# Substitutions in a Nanobody Against the CdiA tRNA Nuclease C-Terminal Domain

The target is the C-terminal domain of a bacterial tRNA nuclease CdiA protein.

Target sequence: MRKDMGMIADWWYEDQGSLLELHTGYRNNIKMYLPDFTILTNEGEYEFEETKGWFPPKDYTKIKLALEQYDNPITLIFANLTNCKSNRPQYNRAMRLKPHLETKGGRLILDAGKSIFKPIQFMFEY

Starting nanobody, numbered sequentially along the chain: DVQLQESGGGLVQAGGSLRLSCAASGSSFRPIAQGWWRQAPGKEREFVARITSRGRTTLADSVKGRFTISIDSAENTLALQMNRLKPEDTAVYYCFALLRPRYWGQGTQVTVSS

Modelled complex:
Amino acid sequence: MRKDMGMIADWWYEDQGSLLELHTGYRNNIKMYLPDFTILTNEGEYEFEETKGWFPPKDYTKIKLALEQYDNPITLIFANLTNCKSNRPQYNRAMRLKPHLETKGGRLILDAGKSIFKPIQFMFEY
Amino acid sequence: DVQLQESGGGLVQAGGSLRLSCAASGSSFRPIAQGWWRQAPGKEREFVARITSRGRTTLADSVKGRFTISIDSAENTLALQMNRLKPEDTAVYYCFALLRPRYWGQGTQVTVSS
Repeated sequence: MRKDMGMIADWWYEDQGSLLELHTGYRNNIKMYLPDFTILTNEGEYEFEETKGWFPPKDYTKIKLALEQYDNPITLIFANLTNCKSNRPQYNRAMRLKPHLETKGGRLILDAGKSIFKPIQFMFEY
Repeated sequence: DVQLQESGGGLVQAGGSLRLSCAASGSSFRPIAQGWWRQAPGKEREFVARITSRGRTTLADSVKGRFTISIDSAENTLALQMNRLKPEDTAVYYCFALLRPRYWGQGTQVTVSS
């Protein structure tokens, strides 16, 4: 199945060189977004991964703005986000973001512990 | 390493125009984004404009409609066209590249007189 080894050139945790300025709307307000992981692909392009245990509306807005204002793919990763009553608001919010992630070449991973895709965070677990 | 060098600053009358340029030296220049910040005397540095490699632009509200940011891909040169300049546009203008690490130019003075 898919492995991260040999599929990327390099990666960094909380790379300050990837600190993104996001414009939140009128009045020149700027929000800062530091991706959890920055990935350099073998093609020399940058991609980001964002891991979440809690996904409130403000985090949805942040990622949506990043997708709107930058070219780079973002993959949004949950360890285990299921569509149950207790998770329903976060699950629906993540699913609403999914097409925006995919349009830029990213993906939504709801179950990273069981996914065939291994995010950077899980690449070094044995 | 990458070095960034601004040019095109100077003194201009209110209502006038200037064009700033930012040249990059160094190999493999492929930033996530590049753009301009400015700092007026006694004030905090403020965002002016940003452009991505695919041409997506973002401008501060204070300069929308007056400033245009562009990249000359043949010359690998970032430009800022500043029209209808106002005295409040007076500042040192810094180019930046969001690259690893983040790079800044030395700044170029823009002065707009009444």

Every structure and every binding outcome described here was computed by structure prediction; none was measured in the laboratory.

## R50L + R54K + L99G

This variant changed two CDR2 residues and one CDR3 residue of the starting nanobody, and the combination was predicted to impair binding. In the template, R50 hydrogen-bonded through its side chain to the backbone of target E21 and to target Q69 and Y70, while also lying against Y70. R54 packed against target D71 and hydrogen-bonded to it through its own backbone. L99 made only light contact with target G17 and Y46.

The variant's placement on the target was not predicted reliably, so its new contacts cannot be read. One plausible factor is that leucine, being nonpolar, cannot replace the hydrogen bonds of R50. Because three residues changed together, however, the loss cannot be assigned to any one of them. The starting nanobody remained the template.

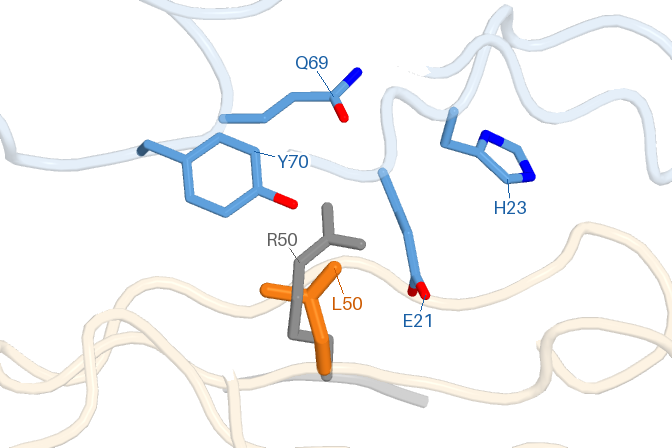
Close-up of R50L, with the old side chain in gray, the new one in orange and target residues E21, H23, Q69 and Y70 in blue. Throughout, dashed lines are the polar contacts of just the one model drawn; the discussion ignores those that don't recur across predictions.

## R100W

Replacing R100 in CDR3 with tryptophan was predicted to impair binding by a large margin. The arginine packed against target W12, D15 and Y46 and formed a salt bridge with D15. Tryptophan is aromatic, which might seem to suit a site containing W12 and Y46, but it is also bulky and uncharged.

No trustworthy arrangement emerged for the variant, so the fate of those contacts is unknown. The size of the new side chain may have been the difficulty. The template was unchanged.

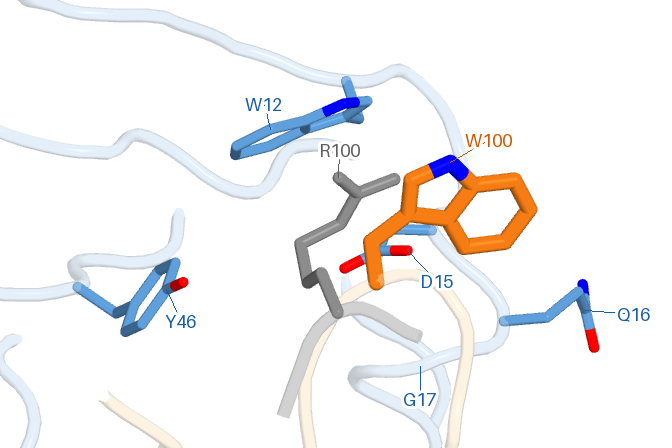
Close-up of R100W, with target residues W12, D15, Q16, G17 and Y46.

## R56T

This CDR2 substitution was predicted to improve binding. R56 had many contacts in the template: a side-chain hydrogen bond to the backbone of target E68, packing against E68, Q69 and Y70, and a salt bridge with D71. It also sat close to target K104, which carries the same positive charge.

T56 made fewer contacts, keeping to packing against Q69 and a hydrogen bond to D71. Elsewhere, the backbone hydrogen bond from R54 to D71 disappeared. A count of interactions would not have forecast this result. Relief from the like charge of K104 may have contributed, since threonine is neutral yet can still hydrogen-bond. R56T was carried forward into the new template.

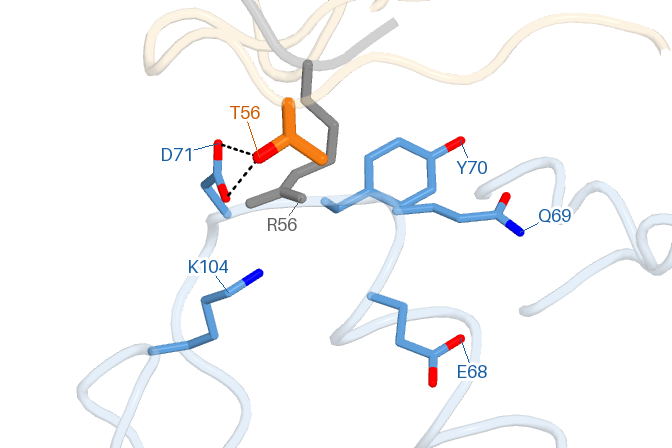
Close-up of R56T, with target residues E68, Q69, Y70, D71 and K104.

## L98V

Shortening L98 in CDR3 to valine was predicted to impair binding. The leucine made light contact with target G17, L19, L20 and Y70; the valine kept only a slight touch on G17.

Two contacts made by other binder residues were also lost: I32 no longer packed against target F48, nor W37 against target E21. Both side chains are nonpolar, so the likeliest difference is size, with the smaller valine reaching less of the surface. The template kept L98.

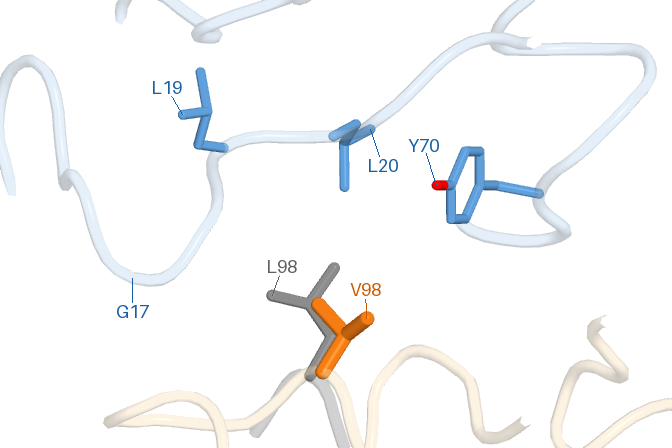
Close-up of L98V, with target residues G17, L19, L20 and Y70.

## R102S

At the end of CDR3, exchanging R102 for serine was predicted to impair binding. In the template, the arginine side chain hydrogen-bonded to the backbone of target L19. Serine lost that bond and made only a faint contact with G17.

There was some compensation nearby, as binder R100 gained hydrogen bonds to target S18 and Y46. Against that, F47 stopped packing against target I30. Serine is polar but much shorter than arginine, which probably explains why it could not take over the contact with L19. The substitution was not adopted.

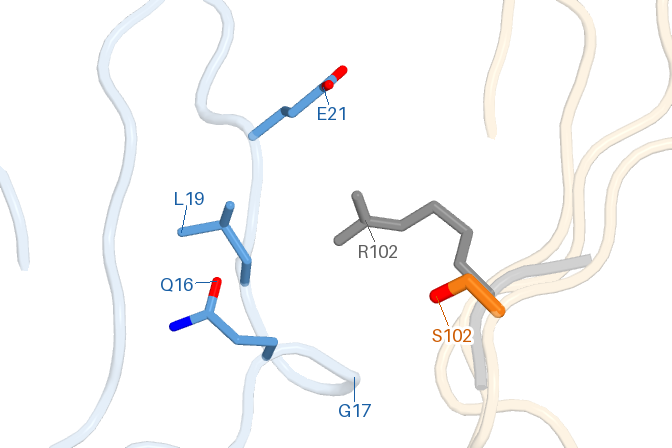
Close-up of R102S, with target residues Q16, G17, L19 and E21.

## R50N

Here R50 was changed alone, to asparagine, and the variant was predicted to impair binding. The arginine's side chain hydrogen-bonded to the backbone of target E21 and to Q69 and Y70, and it packed against Y70 as well. All that remained for N50 was a light touch on Y70.

Asparagine can form hydrogen bonds, so polarity alone was evidently not enough. Its shorter side chain probably could not span the same set of partners. R50 stayed in the template.

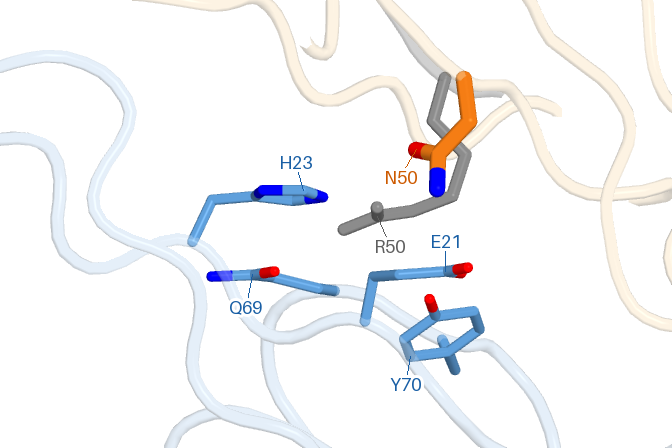
Close-up of R50N, with target residues E21, H23, Q69 and Y70.

## R54K

This CDR2 substitution was predicted to leave binding essentially unchanged. R54 packed against target D71, and K54 did the same.

The two side chains are both long and positively charged, a reasonable match for the negative charge of D71, and this similarity probably accounts for the neutral result. With no gain to carry forward, the template retained R54.

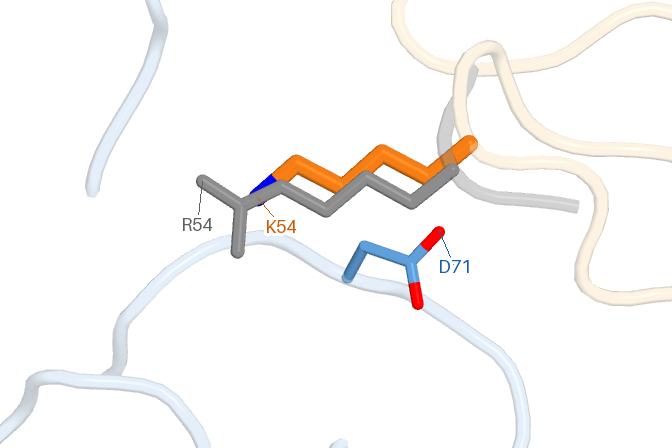
Close-up of R54K, with target residue D71.

## F29N

Replacing F29 in CDR1 with asparagine was predicted to improve binding. The phenylalanine had no steady contact with the target, whereas N29 packed against target L40 and G44.

The surroundings shifted too. R30 gained a backbone-to-backbone hydrogen bond with G44, and the backbone of L99 gained one to Y46. In exchange, F47 lost its packing against I30, and R102 lost its hydrogen bond to the backbone of L19. A smaller, polar residue may simply be easier to accommodate here than a large aromatic one that was contributing no contact. F29N joined R56T in the template.

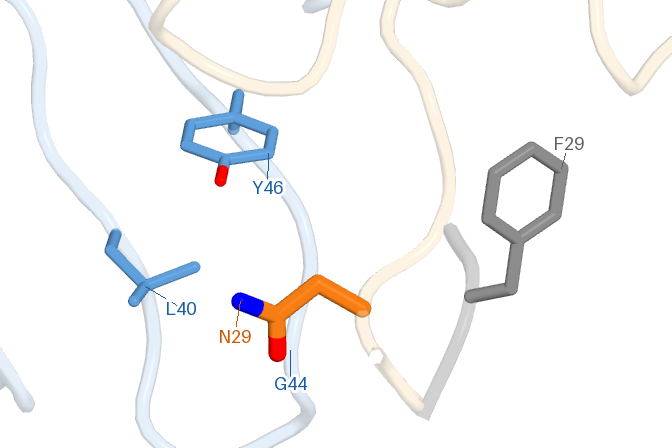
Close-up of F29N, with the old binder laid onto the new pose and target residues L40, G44 and Y46.

## R100I

Changing R100 in CDR3 to isoleucine was predicted to improve binding. The arginine had packed against target W12, D15 and Y46 and held a salt bridge with D15. Isoleucine gave up that salt bridge but packed against W12, S18, T38 and Y46, and its backbone hydrogen-bonded to Y46.

L99 exchanged its backbone hydrogen bond to Y46 for packing against the same residue, and R102 regained its hydrogen bond to the backbone of L19. A nonpolar side chain of moderate size plausibly suits the neighborhood of W12 and Y46 well enough to outweigh the lost charge pairing. I100 entered the template.

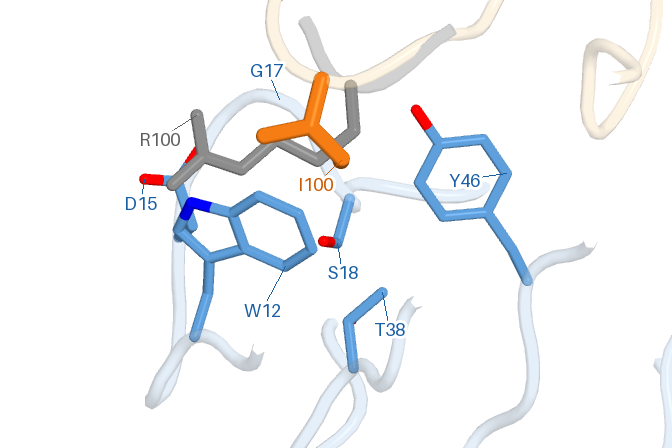
Close-up of R100I, with target residues W12, D15, G17, S18, T38 and Y46.

## R50I + T52N + T56L

Three CDR2 residues changed at once in this variant, which was predicted to impair binding severely. R50 lost its hydrogen bonds to the backbone of E21 and to Q69 and Y70, leaving I50 with weak contacts to E21, H23 and Y70. T52 had packed against Y70 and D71 and hydrogen-bonded to D71; N52 instead hydrogen-bonded to the backbone of Q69. T56 had packed against Q69 and hydrogen-bonded to D71, but L56 only grazed E68 and Q69.

A new salt bridge between R54 and D71 did not rescue the design. Two of the three new side chains are nonpolar and could not replace the hydrogen bonds lost at their positions, a likely part of the problem, though the share of each substitution is unknown. None was kept.

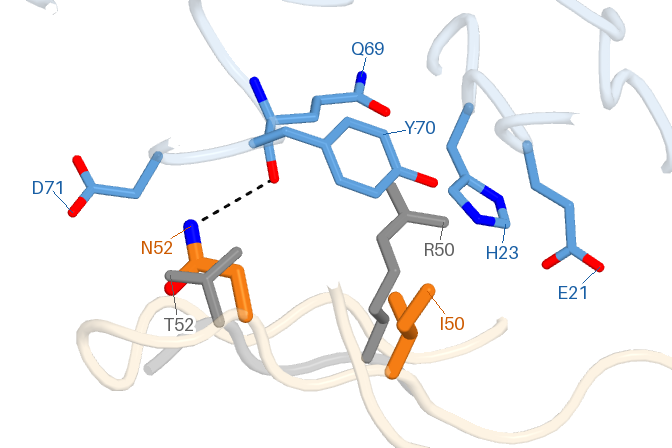
Close-up of T52N and R50I, with target residues E21, H23, Q69, Y70 and D71.

## R54E

Reversing the charge at position 54 was predicted to impair binding by a large margin. In the template, the positively charged R54 packed against target D71. Glutamate is negatively charged, as is D71.

No dependable pose was obtained, so the altered contacts cannot be described. Repulsion between the two like charges is a reasonable explanation. R54 remained in the template.

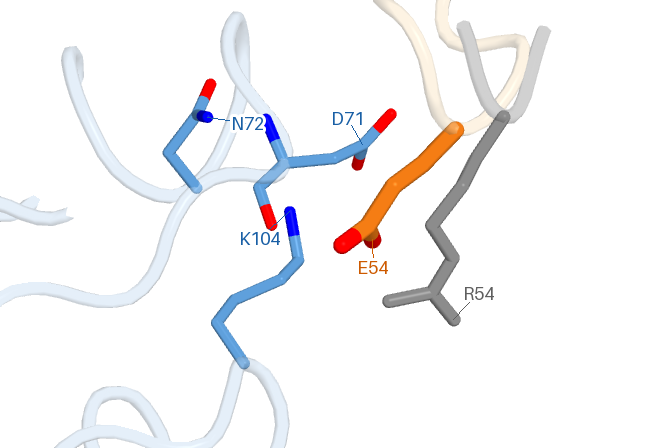
Close-up of R54E, with the variant laid onto the earlier design's pose and target residues D71, N72 and K104.

## R30K + T52S + I100V

This variant combined one substitution in each CDR and was predicted to improve binding. In CDR1, K30 preserved the backbone-to-backbone hydrogen bond with target G44 and the packing against E45, although the salt bridge R30 had made with E45 was no longer present. In CDR2, S52 kept T52's packing against Y70 and D71 and its hydrogen bond to D71.

In CDR3, I100 had packed against W12, S18, T38 and Y46, with a backbone hydrogen bond to Y46. V100 packed against W12, G17 and Y46 without that bond. The backbones of R54, G55 and T56 all gained hydrogen bonds to D71. All three substitutions are conservative in character, which fits the largely preserved contacts, but the gain belongs to the combination. All three were carried forward.

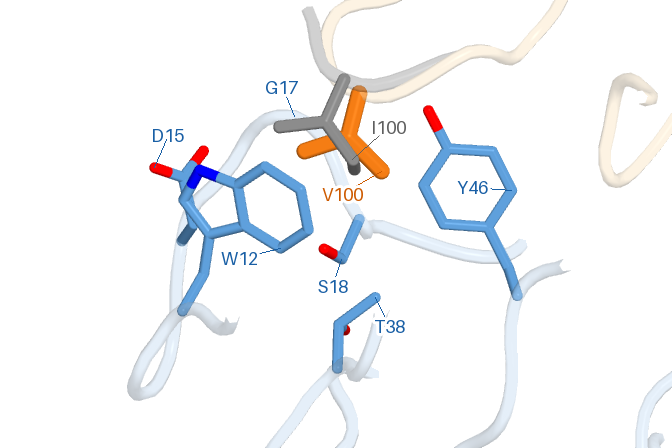
Close-up of I100V, with target residues W12, D15, G17, S18, T38 and Y46.

## V100A

Trimming V100 to alanine was predicted to impair binding. Valine packed against target W12, G17 and Y46; alanine retained only the contact with Y46.

Changes also appeared in CDR2, where S52 lost its packing against D71 and the backbones of G55 and T56 lost their hydrogen bonds to the same residue. Alanine is nonpolar but small, and probably fills too little of the space beside W12. V100 stayed.

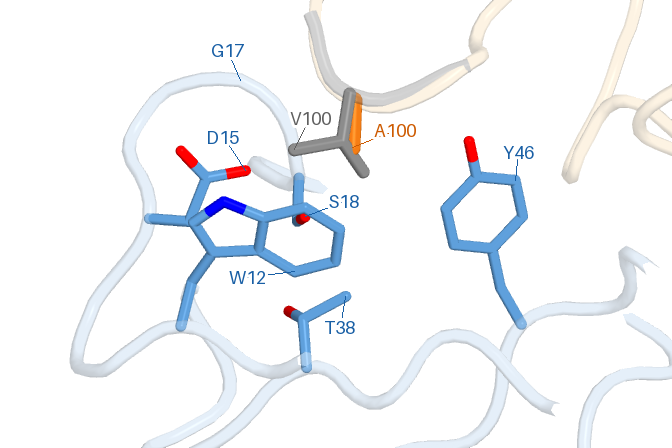
Close-up of V100A, with target residues W12, D15, G17, S18, T38 and Y46.

## L99F

In CDR3, replacing L99 with phenylalanine was predicted to make no real difference to binding. The backbone of L99 hydrogen-bonded to target Y46. F99 lost that bond but packed against Y46, and V100 additionally packed against S18.

Stacking up one contact against another, the exchange looks roughly even, consistent with the outcome. The template kept L99.

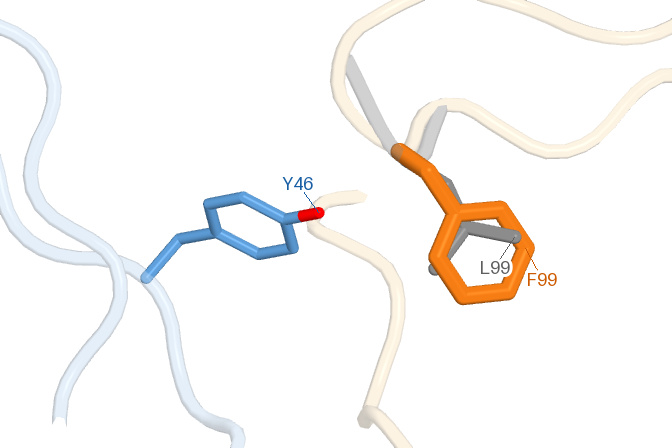
Close-up of L99F, with target residue Y46.

## G55S

This CDR2 substitution was likewise predicted to have a negligible effect. The backbone of G55 hydrogen-bonded to target D71, and the backbone of S55 did the same.

Since the interaction does not depend on a side chain, adding serine's small hydroxyl group probably changed little. G55 was retained.

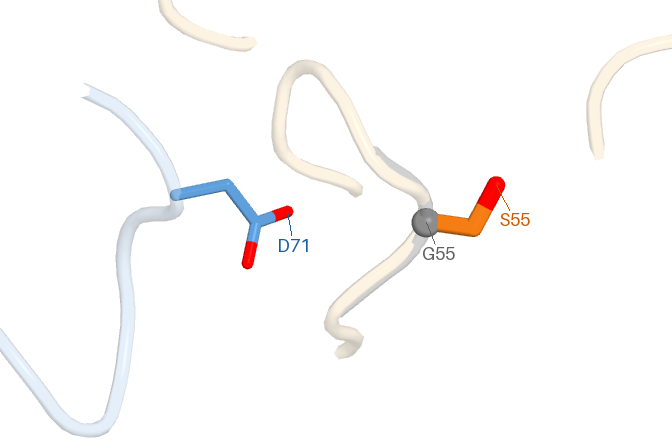
Close-up of G55S, with target residue D71.

## L98D

Placing aspartate at position 98 in CDR3 was predicted to impair binding by a large margin. L98 made light contact with target G17, L19 and L20.

The variant yielded no settled pose, so its contacts are unknown. A charged side chain is probably a poor substitute for leucine beside L19 and L20, both nonpolar. The template was left as it stood.

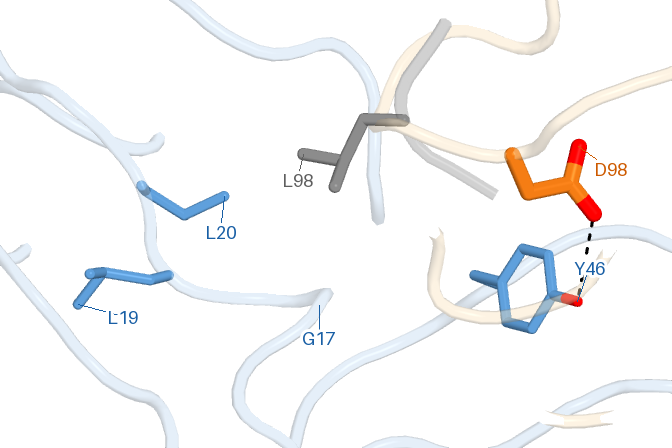
Close-up of L98D, with target residues G17, L19, L20 and Y46.

## The overall best design

The best design was the R30K + T52S + I100V variant, which also carried R56T and F29N. Relative to the starting nanobody, its changes are F29N, R30K, T52S, R56T and R100V, and it was predicted to bind far better.

Final sequence: DVQLQESGGGLVQAGGSLRLSCAASGSSNKPIAQGWWRQAPGKEREFVARISSRGTTTLADSVKGRFTISIDSAENTLALQMNRLKPEDTAVYYCFALLVPRYWGQGTQVTVSS

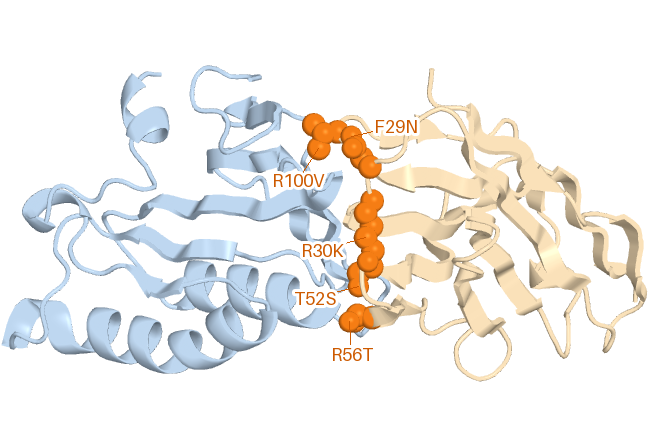
The whole final complex, with the target in pale blue, the binder in pale orange and the side chains that differ from the start as orange spheres.

## What this target wants from a binder

The predictions favor a nonpolar side chain of moderate size at position 100, beside target W12 and Y46. Isoleucine was favored over arginine, tryptophan fared very badly, and alanine was too small a replacement for valine. Valine itself arrived with two other substitutions, so its advantage over isoleucine is unproven. Nearby, leucine is favored at position 98: valine was worse and aspartate much worse.

Arginine is favored at position 50, where it reaches E21, Q69 and Y70. Asparagine alone impaired predicted binding, and the nonpolar replacements appeared only in combinations that failed. Arginine is also favored over serine at position 102, near L19 and E21.

Around D71, position 54 calls for a positive charge. Lysine matched arginine there, while glutamate was strongly disfavored. Threonine is preferred to arginine at position 56, and a small hydroxyl-bearing residue at position 52 is compatible with the best design. In CDR1, asparagine is favored over phenylalanine at position 29, near L40 and G44; lysine at position 30 is acceptable, but its separate effect is unknown.

Positions 55 and 99 tolerated the single substitutions tried, G55S and L99F. The main things to avoid are negative charge facing D71, excess bulk or too little of it at position 100, and loss of the arginine at position 50.